# A nanobody against ribosomal protein uS4, step by step

Our target is the S4 RNA-binding domain of small ribosomal subunit protein uS4 from *Campylobacter jejuni* subsp. *doylei*.

Target sequence: QRLDNVVYRMGFATTRRFARQLVTHGHVLVNGKRVDIPSFRVEAGAKIEIIEKSKNNPQITRAIEL

Starting nanobody, numbered sequentially along the chain: QVQLVESGGGVVQPGRSLRLSCAASGFTFIDSFMGWYRQAPGKQRELVASILIRYSIIYYADSVKGRFTISRDNSKNTMYLQMNSLKPEDTAVYYCAKSVRGGGYTYPDVWGQGTQVTVSS

Backbone model:
Amino acid sequence: QRLDNVVYRMGFATTRRFARQLVTHGHVLVNGKRVDIPSFRVEAGAKIEIIEKSKNNPQITRAIEL
Amino acid sequence: QVQLVESGGGVVQPGRSLRLSCAASGFTFIDSFMGWYRQAPGKQRELVASILIRYSIIYYADSVKGRFTISRDNSKNTMYLQMNSLKPEDTAVYYCAKSVRGGGYTYPDVWGQGTQVTVSS
């Protein structure tokens, strides 16, 4: 339930290190608010978003493309 | 014996709503990462929405934000997609999918048969 683990588990990043980097660089929104703390505890029911410019990163789009 | 069965597709006019259901069996539903994908004719399959089932932690593609709502009912092992304000661009076969891995990078490894959604005047 750490934010960096959520980013990783949901397939936005191919590695845990990259997931952590996405968070620390401010690319992740939780319930519409940017959160840059990897250890942030994501509450049940939270909505995760990736900031638009981050979606151009090939590693991020991998889980979306099949 | 792992099985995902979609239902709820149909033909509707623009601006109307549909609710899709994905009934799951043969695996531990609550530990799953699941999602709805869609494929329009001649296009690649794309992710619409996804959910970490246990915590209801959710992602939406930009094209459906504010219009679609993903949810689940753990007691029924069923995931849902409420699709409001439907547009012709939403016309596609909709699939539910799951991955069995809980803590790692995941791709879907089980797919349903798909249910057709057609939005046309």

All the structures and effects here come from a predictive model, and real binding may differ.

## 1. Tyrosine 59 to arginine, glycine 102 to aspartate

We begin by changing the binder's tyrosine 59 to arginine in CDR2 and glycine 102 to aspartate in CDR3. Predicted binding stays about the same, so the starting design remains our parent sequence.

Arg59 lies against the target's Phe12, as the tyrosine does, perhaps because its long, flat-ended side chain can stand in for a ring. Gly102 only grazes the target's Arg9, and Asp102 finds no steady partner.

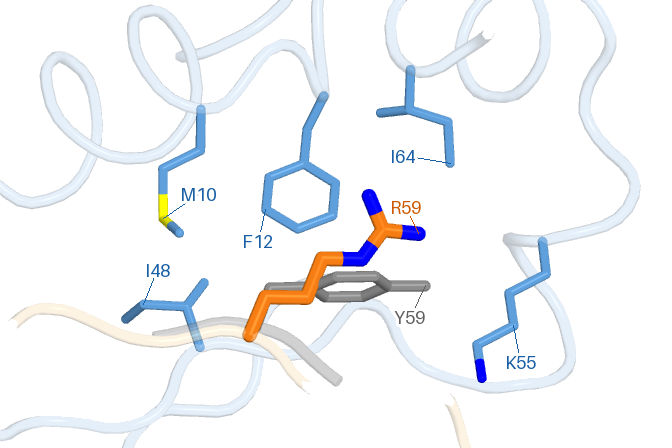
Tyrosine 59 to arginine, with the old side chain gray, the new one orange, and target residues including Met10 and Phe12 blue. The close-ups each come from a single predicted structure, whose polar contacts are dashed; the discussion ignores those that don't recur across predictions.

## 2. Threonine 106 to arginine

In CDR3, we change threonine 106 to arginine. This makes little difference to predicted binding, and we leave it out.

Thr106 has no lasting contact, whereas arginine reaches the target's Thr14 and Ala63. Nearby, binder Gly104 gains a backbone hydrogen bond to target Arg9, and binder Tyr105 meets target Met10 and Phe12. But the new positive charge also approaches the target's Arg62, and repulsion may cancel those gains.

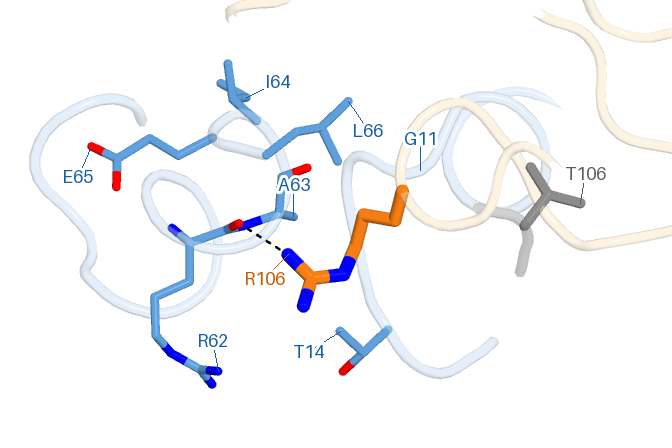
Threonine 106 to arginine near target Thr14, Arg62 and Ala63, with the old binder overlaid on the new pose.

## 3. Tyrosine 59 to leucine

Back in CDR2, changing tyrosine 59 to leucine is predicted to weaken binding. We keep the parent sequence.

Tyrosine rests on the target's Phe12, but the leucine variant cannot be placed reliably. Since arginine appears acceptable here, reach or a flat surface may matter more than simple hydrophobicity.

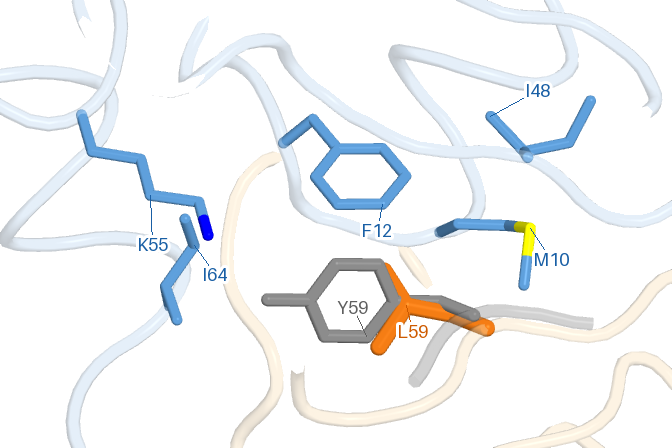
Tyrosine 59 to leucine beside target Met10, Phe12 and Ile48.

## 4. Isoleucine 57 to leucine

Now take isoleucine 57 to leucine, also in CDR2. The mutation is predicted to weaken binding greatly, and we drop it.

Ile57 fits against a hydrophobic cluster of the target's Val6, Val42 and Ile48. With leucine, no convincing complex emerges. These side chains are the same size and differ in branching, which suggests that this spot is sensitive to shape.

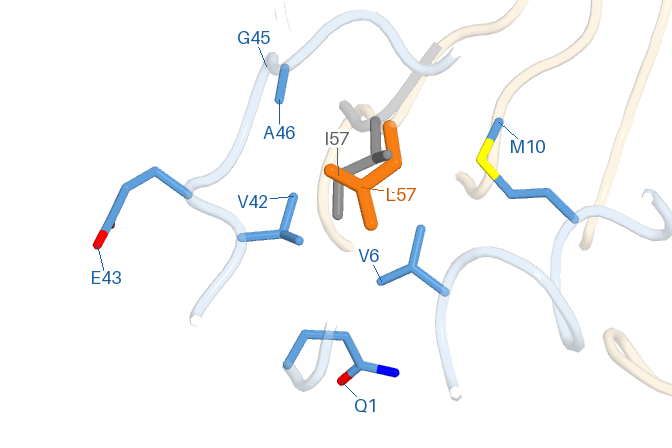
Isoleucine 57 to leucine among target Val6, Met10 and Val42.

## 5. Tyrosine 55 to isoleucine

This step changes CDR2's tyrosine 55 to isoleucine. Binding is predicted to weaken, so the parent sequence stands.

Tyr55 touches the target's Ala44 and bonds, backbone to backbone, with its Gly45. The variant's position on the target is uncertain. A greasy side chain that branches close to the backbone may suit this part of the loop poorly.

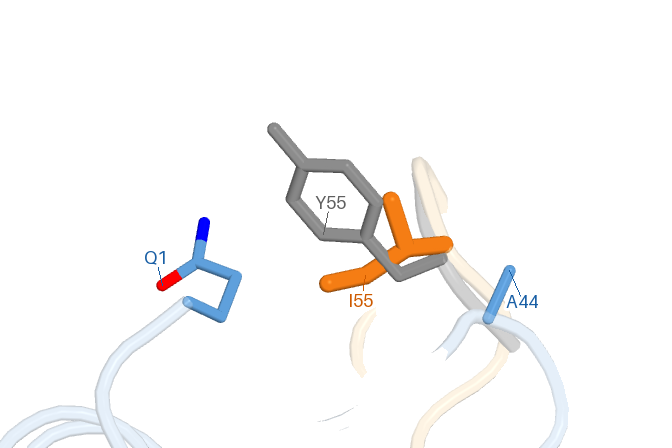
Tyrosine 55 to isoleucine next to target Gln1 and Ala44.

## 6. Glycine 104 to phenylalanine

What about glycine 104 to phenylalanine, in CDR3? It is predicted to weaken binding, and we set it aside.

Glycine just brushes Tyr8 on a target helix, and with phenylalanine we have no dependable arrangement to inspect. Possibly the loop lacks room for a bulky ring.

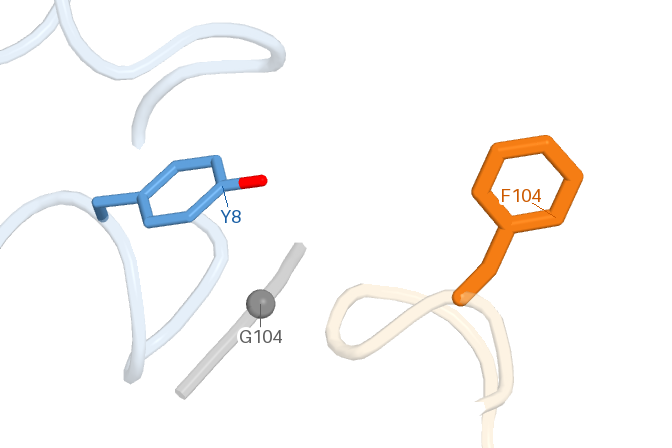
Glycine 104 to phenylalanine near target Tyr8, with the variant overlaid on the earlier pose.

## 7. Tyrosine 59 to aspartate

Next we change tyrosine 59 to aspartate in CDR2. The prediction is much weaker binding, so tyrosine stays.

Where Tyr59 covers the target's Phe12, this variant has no clear binding mode. A short, charged side chain would probably cover that ring poorly and be costly to take out of water.

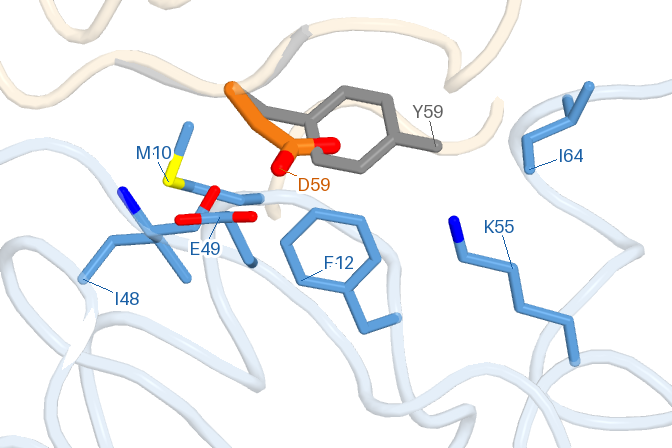
Tyrosine 59 to aspartate near target Phe12, Ile48 and Glu49, with the variant overlaid on the earlier pose.

## 8. Glycine 103 to alanine

Changing glycine 103 to alanine in CDR3 leaves predicted binding essentially level, and we do not adopt it.

Glycine skims the target's Tyr8 and Arg9, while alanine makes no consistent contact. This position seems to contribute little with either residue.

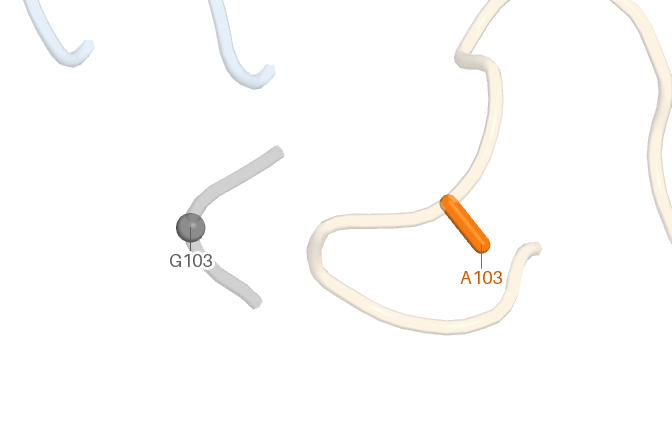
Glycine 103 to alanine, with the old binder overlaid on the new pose and no target residue close enough to draw.

## 9. Isoleucine 58 to threonine

In CDR2, we change isoleucine 58 to threonine. This is predicted to strengthen binding, and the variant becomes our parent sequence.

Both residues form backbone hydrogen bonds with the target's Ala46 and Ile48, so the contacts do not explain the gain. Threonine may preserve the extended backbone while presenting a smaller, more polar side chain to water.

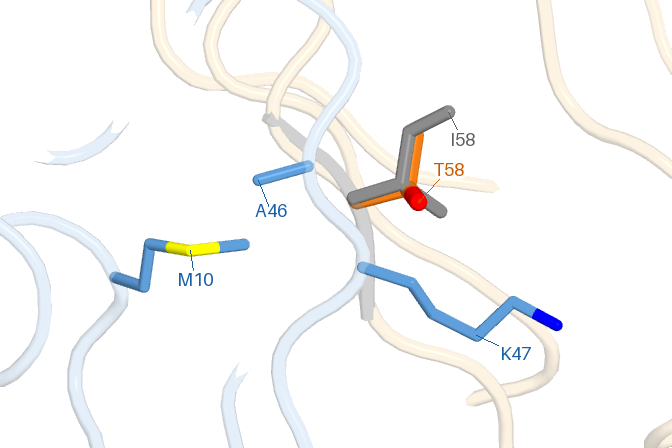
Isoleucine 58 to threonine alongside target Met10, Ala46 and Lys47.

## 10. Isoleucine 57 to leucine, beside Thr58

With Thr58 in the binder, we again change isoleucine 57 to leucine. Binding is predicted to weaken, so we retain isoleucine.

This time we can follow the contacts. Leucine keeps the target's Val6 and Val42 and adds Met10 and Ala46, but loses Ile48. The binder's Leu52 also comes off target Met10. The altered branching apparently disturbs the fit, despite the new partners.

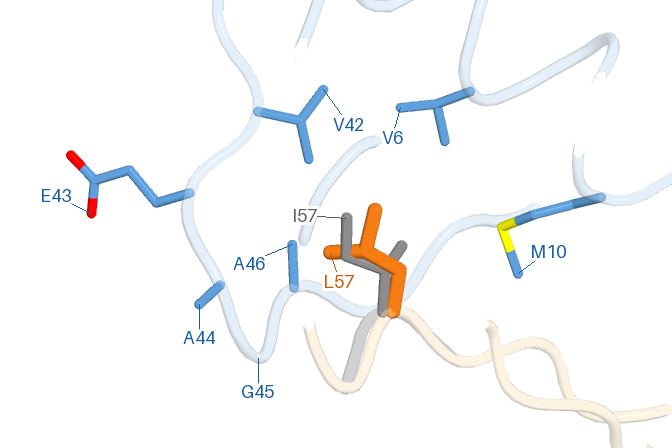
Isoleucine 57 to leucine amid target Val6, Met10, Val42 and Ala46.

## 11. Phenylalanine 33 to glutamate

Moving to CDR1, we change phenylalanine 33 to glutamate. This is predicted to weaken binding sharply, and we discard it.

Phe33 sits against the target's Met10, a favorable pairing of aromatic ring and methionine. The glutamate variant yields no trustworthy complex, plausibly because it offers a charge to a nonpolar surface.

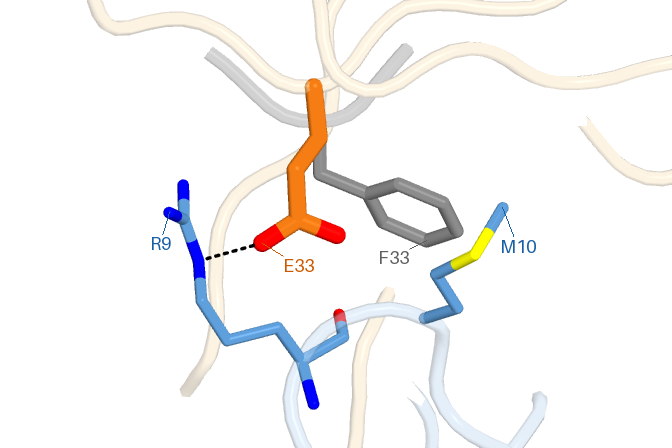
Phenylalanine 33 to glutamate by target Arg9 and Met10.

## 12. Tyrosine 55 to glutamine

Here we change CDR2's tyrosine 55 to glutamine. Stronger binding is predicted, and Gln55 joins Thr58 in the parent sequence.

Tyr55 by now leans on the target's Gln1. Glutamine meets target Ala44 instead and preserves the backbone bond to Gly45, while binder Tyr105 loses touch with target Thr14. Given the isoleucine result, a flexible, polar side chain may be the better fit.

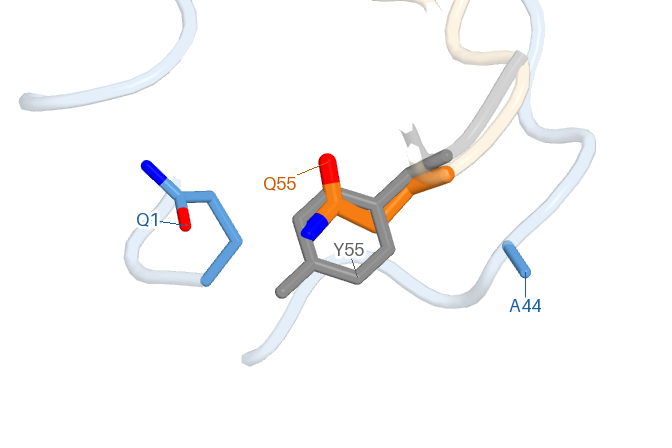
Tyrosine 55 to glutamine with target Gln1 and Ala44.

## 13. Glycine 104 to serine

In CDR3, we try glycine 104 to serine. Predicted binding hardly moves, and glycine stays.

Glycine's light touches on the target's Tyr8, Ala13 and Thr14 give way to firmer contact with Tyr8, without evident benefit. Recalling phenylalanine, we can infer that a small residue is easier to accommodate here.

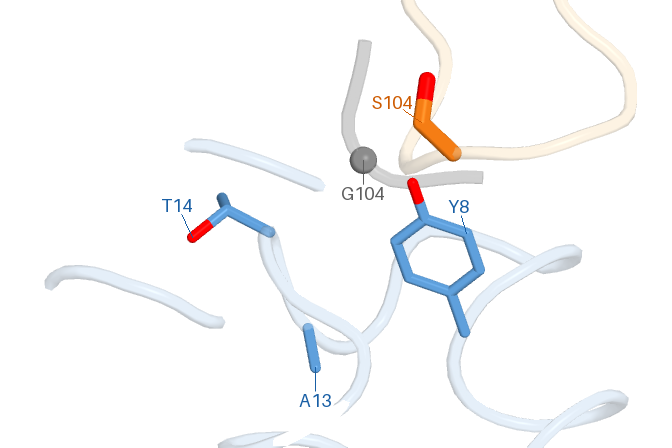
Glycine 104 to serine near target Tyr8, Ala13 and Thr14.

## 14. Glutamine 55 to glutamate, threonine 106 to arginine

This step pairs glutamine 55 to glutamate in CDR2 with threonine 106 to arginine in CDR3. Together they are predicted to strengthen binding, and both enter the parent sequence.

Glu55 trades contact with target Ala44 for a salt bridge to Arg9, keeping the Gly45 backbone bond. Unlike the unengaged threonine, Arg106 hydrogen-bonds to the target's backbone at Gly11 and Phe12 and rests against Gly11 and Thr14. Binder Tyr105 also settles onto target Gly11 and Phe12, gaining a backbone bond to Met10.

Notice that arginine alone was neutral in an earlier parent sequence, and glutamate has not been tried alone. We cannot credit either separately.

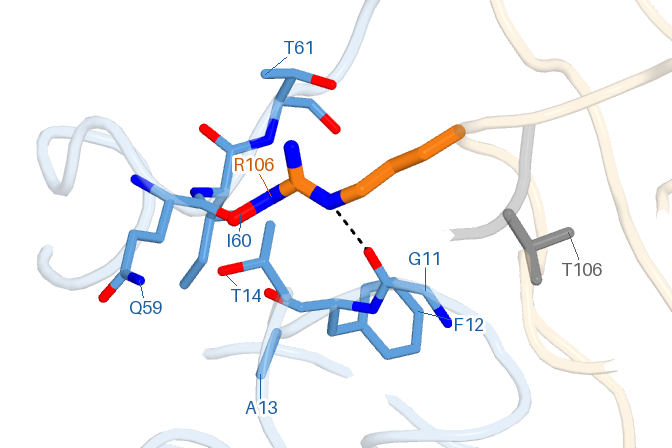
Threonine 106 to arginine near target Gly11, Phe12 and Thr14, with the old binder overlaid on the new pose.

## 15. Serine 50 to leucine, leucine 52 to glutamate

Within CDR2, we combine serine 50 to leucine with leucine 52 to glutamate. The pair is predicted to weaken binding greatly, and neither is kept.

Leu50 presses on the target's Met10, which serine scarcely reaches. But Glu52 gives up leucine's packing against target Arg9 and Met10 and merely grazes Gln1. The salt bridge from binder Glu55 to Arg9 disappears too, and new contacts by binder Phe33, Glu55 and Tyr105 do not compensate. A charge at this hydrophobic spot may be responsible, although we cannot separate the mutations.

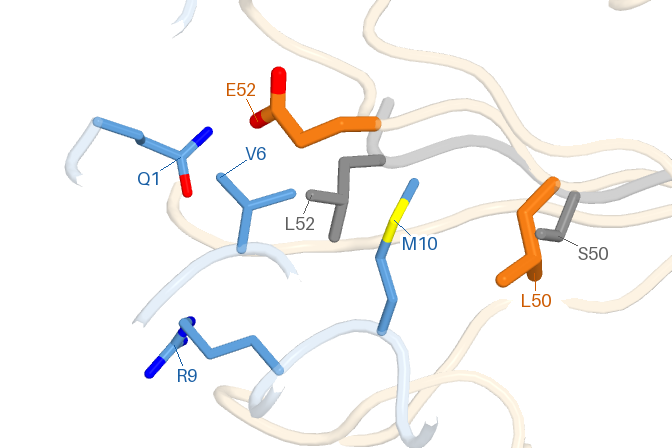
Serine 50 to leucine and leucine 52 to glutamate, facing target Gln1, Val6, Arg9 and Met10.

## 16. Tyrosine 105 to leucine

Now we change CDR3's tyrosine 105 to leucine. Predicted binding becomes far weaker, so the parent sequence stands.

Tyr105 lies over the target's Gly11 and Phe12 and bonds to the Met10 backbone. Leucine only brushes target Leu66, and binder Arg106 loses its hydrogen bond to Gly11. The ring probably helps hold this stretch of CDR3 in place.

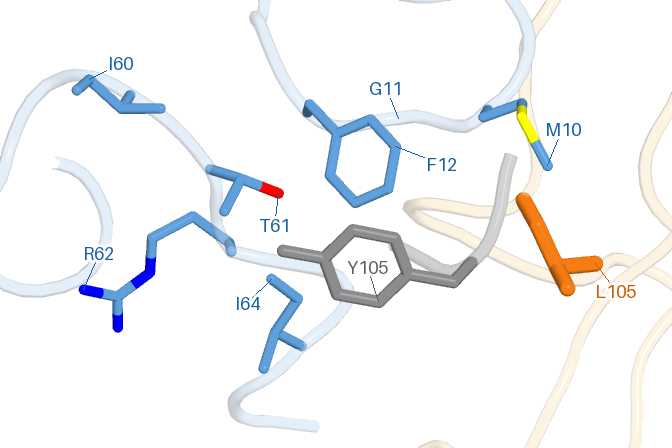
Tyrosine 105 to leucine near target Met10, Gly11 and Phe12.

## 17. Glutamate 55 to glycine

In CDR2, changing glutamate 55 to glycine is predicted to weaken binding severely. We keep glutamate.

Glu55 supplies the salt bridge to target Arg9 and the backbone bond to Gly45, whereas the glycine variant has no well-defined placement. Glycine removes the charge and may also loosen the loop.

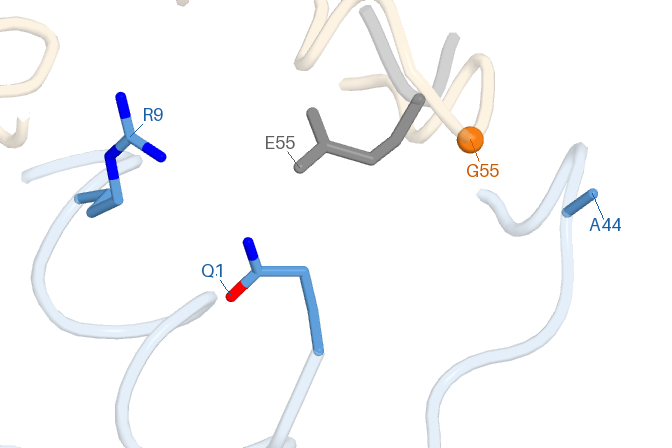
Glutamate 55 to glycine beside target Gln1, Arg9 and Ala44.

## What this target wants from a binder

Our best design comes from step 14 and carries Glu55, Thr58 and Arg106. It is predicted to bind far more strongly than the start, with moderate confidence in the modelled interface.

Final sequence: QVQLVESGGGVVQPGRSLRLSCAASGFTFIDSFMGWYRQAPGKQRELVASILIRESITYYADSVKGRFTISRDNSKNTMYLQMNSLKPEDTAVYYCAKSVRGGGYRYPDVWGQGTQVTVSS

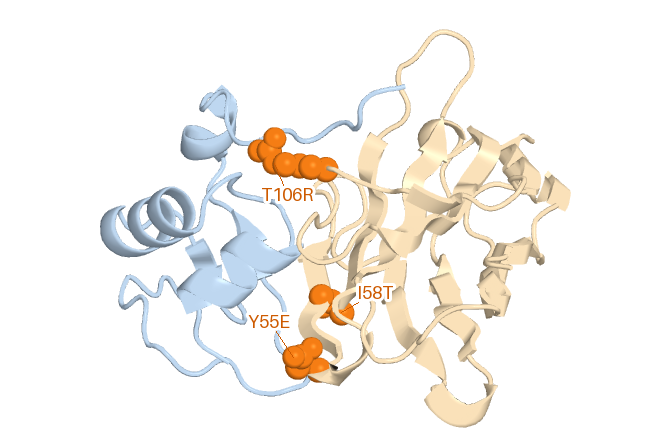
The final complex, with the target pale blue, the binder pale orange, and side chains that differ from the start as orange spheres.

The predictions favor a CDR2 whose backbone pairs with the target's Gly45, Ala46 and Ile48, with threonine preferred over isoleucine at binder position 58. Around it they favor well-fitted nonpolar surfaces: Ile57 against target Val6, Val42 and Ile48, Phe33 and probably Leu52 against target Met10, and a long or flat side chain such as Tyr59 against target Phe12.

They also favor a polar residue at binder position 55 and an aromatic Tyr105 over the target's Gly11 and Phe12. In the best combination, Glu55 pairs with target Arg9 while Arg106 bonds to the target's backbone.

On the binder, the predictions argue against leucine at 57, 59 or 105, isoleucine or glycine at 55, a bulky ring at 104, and acidic side chains at 33, 59 and probably 52.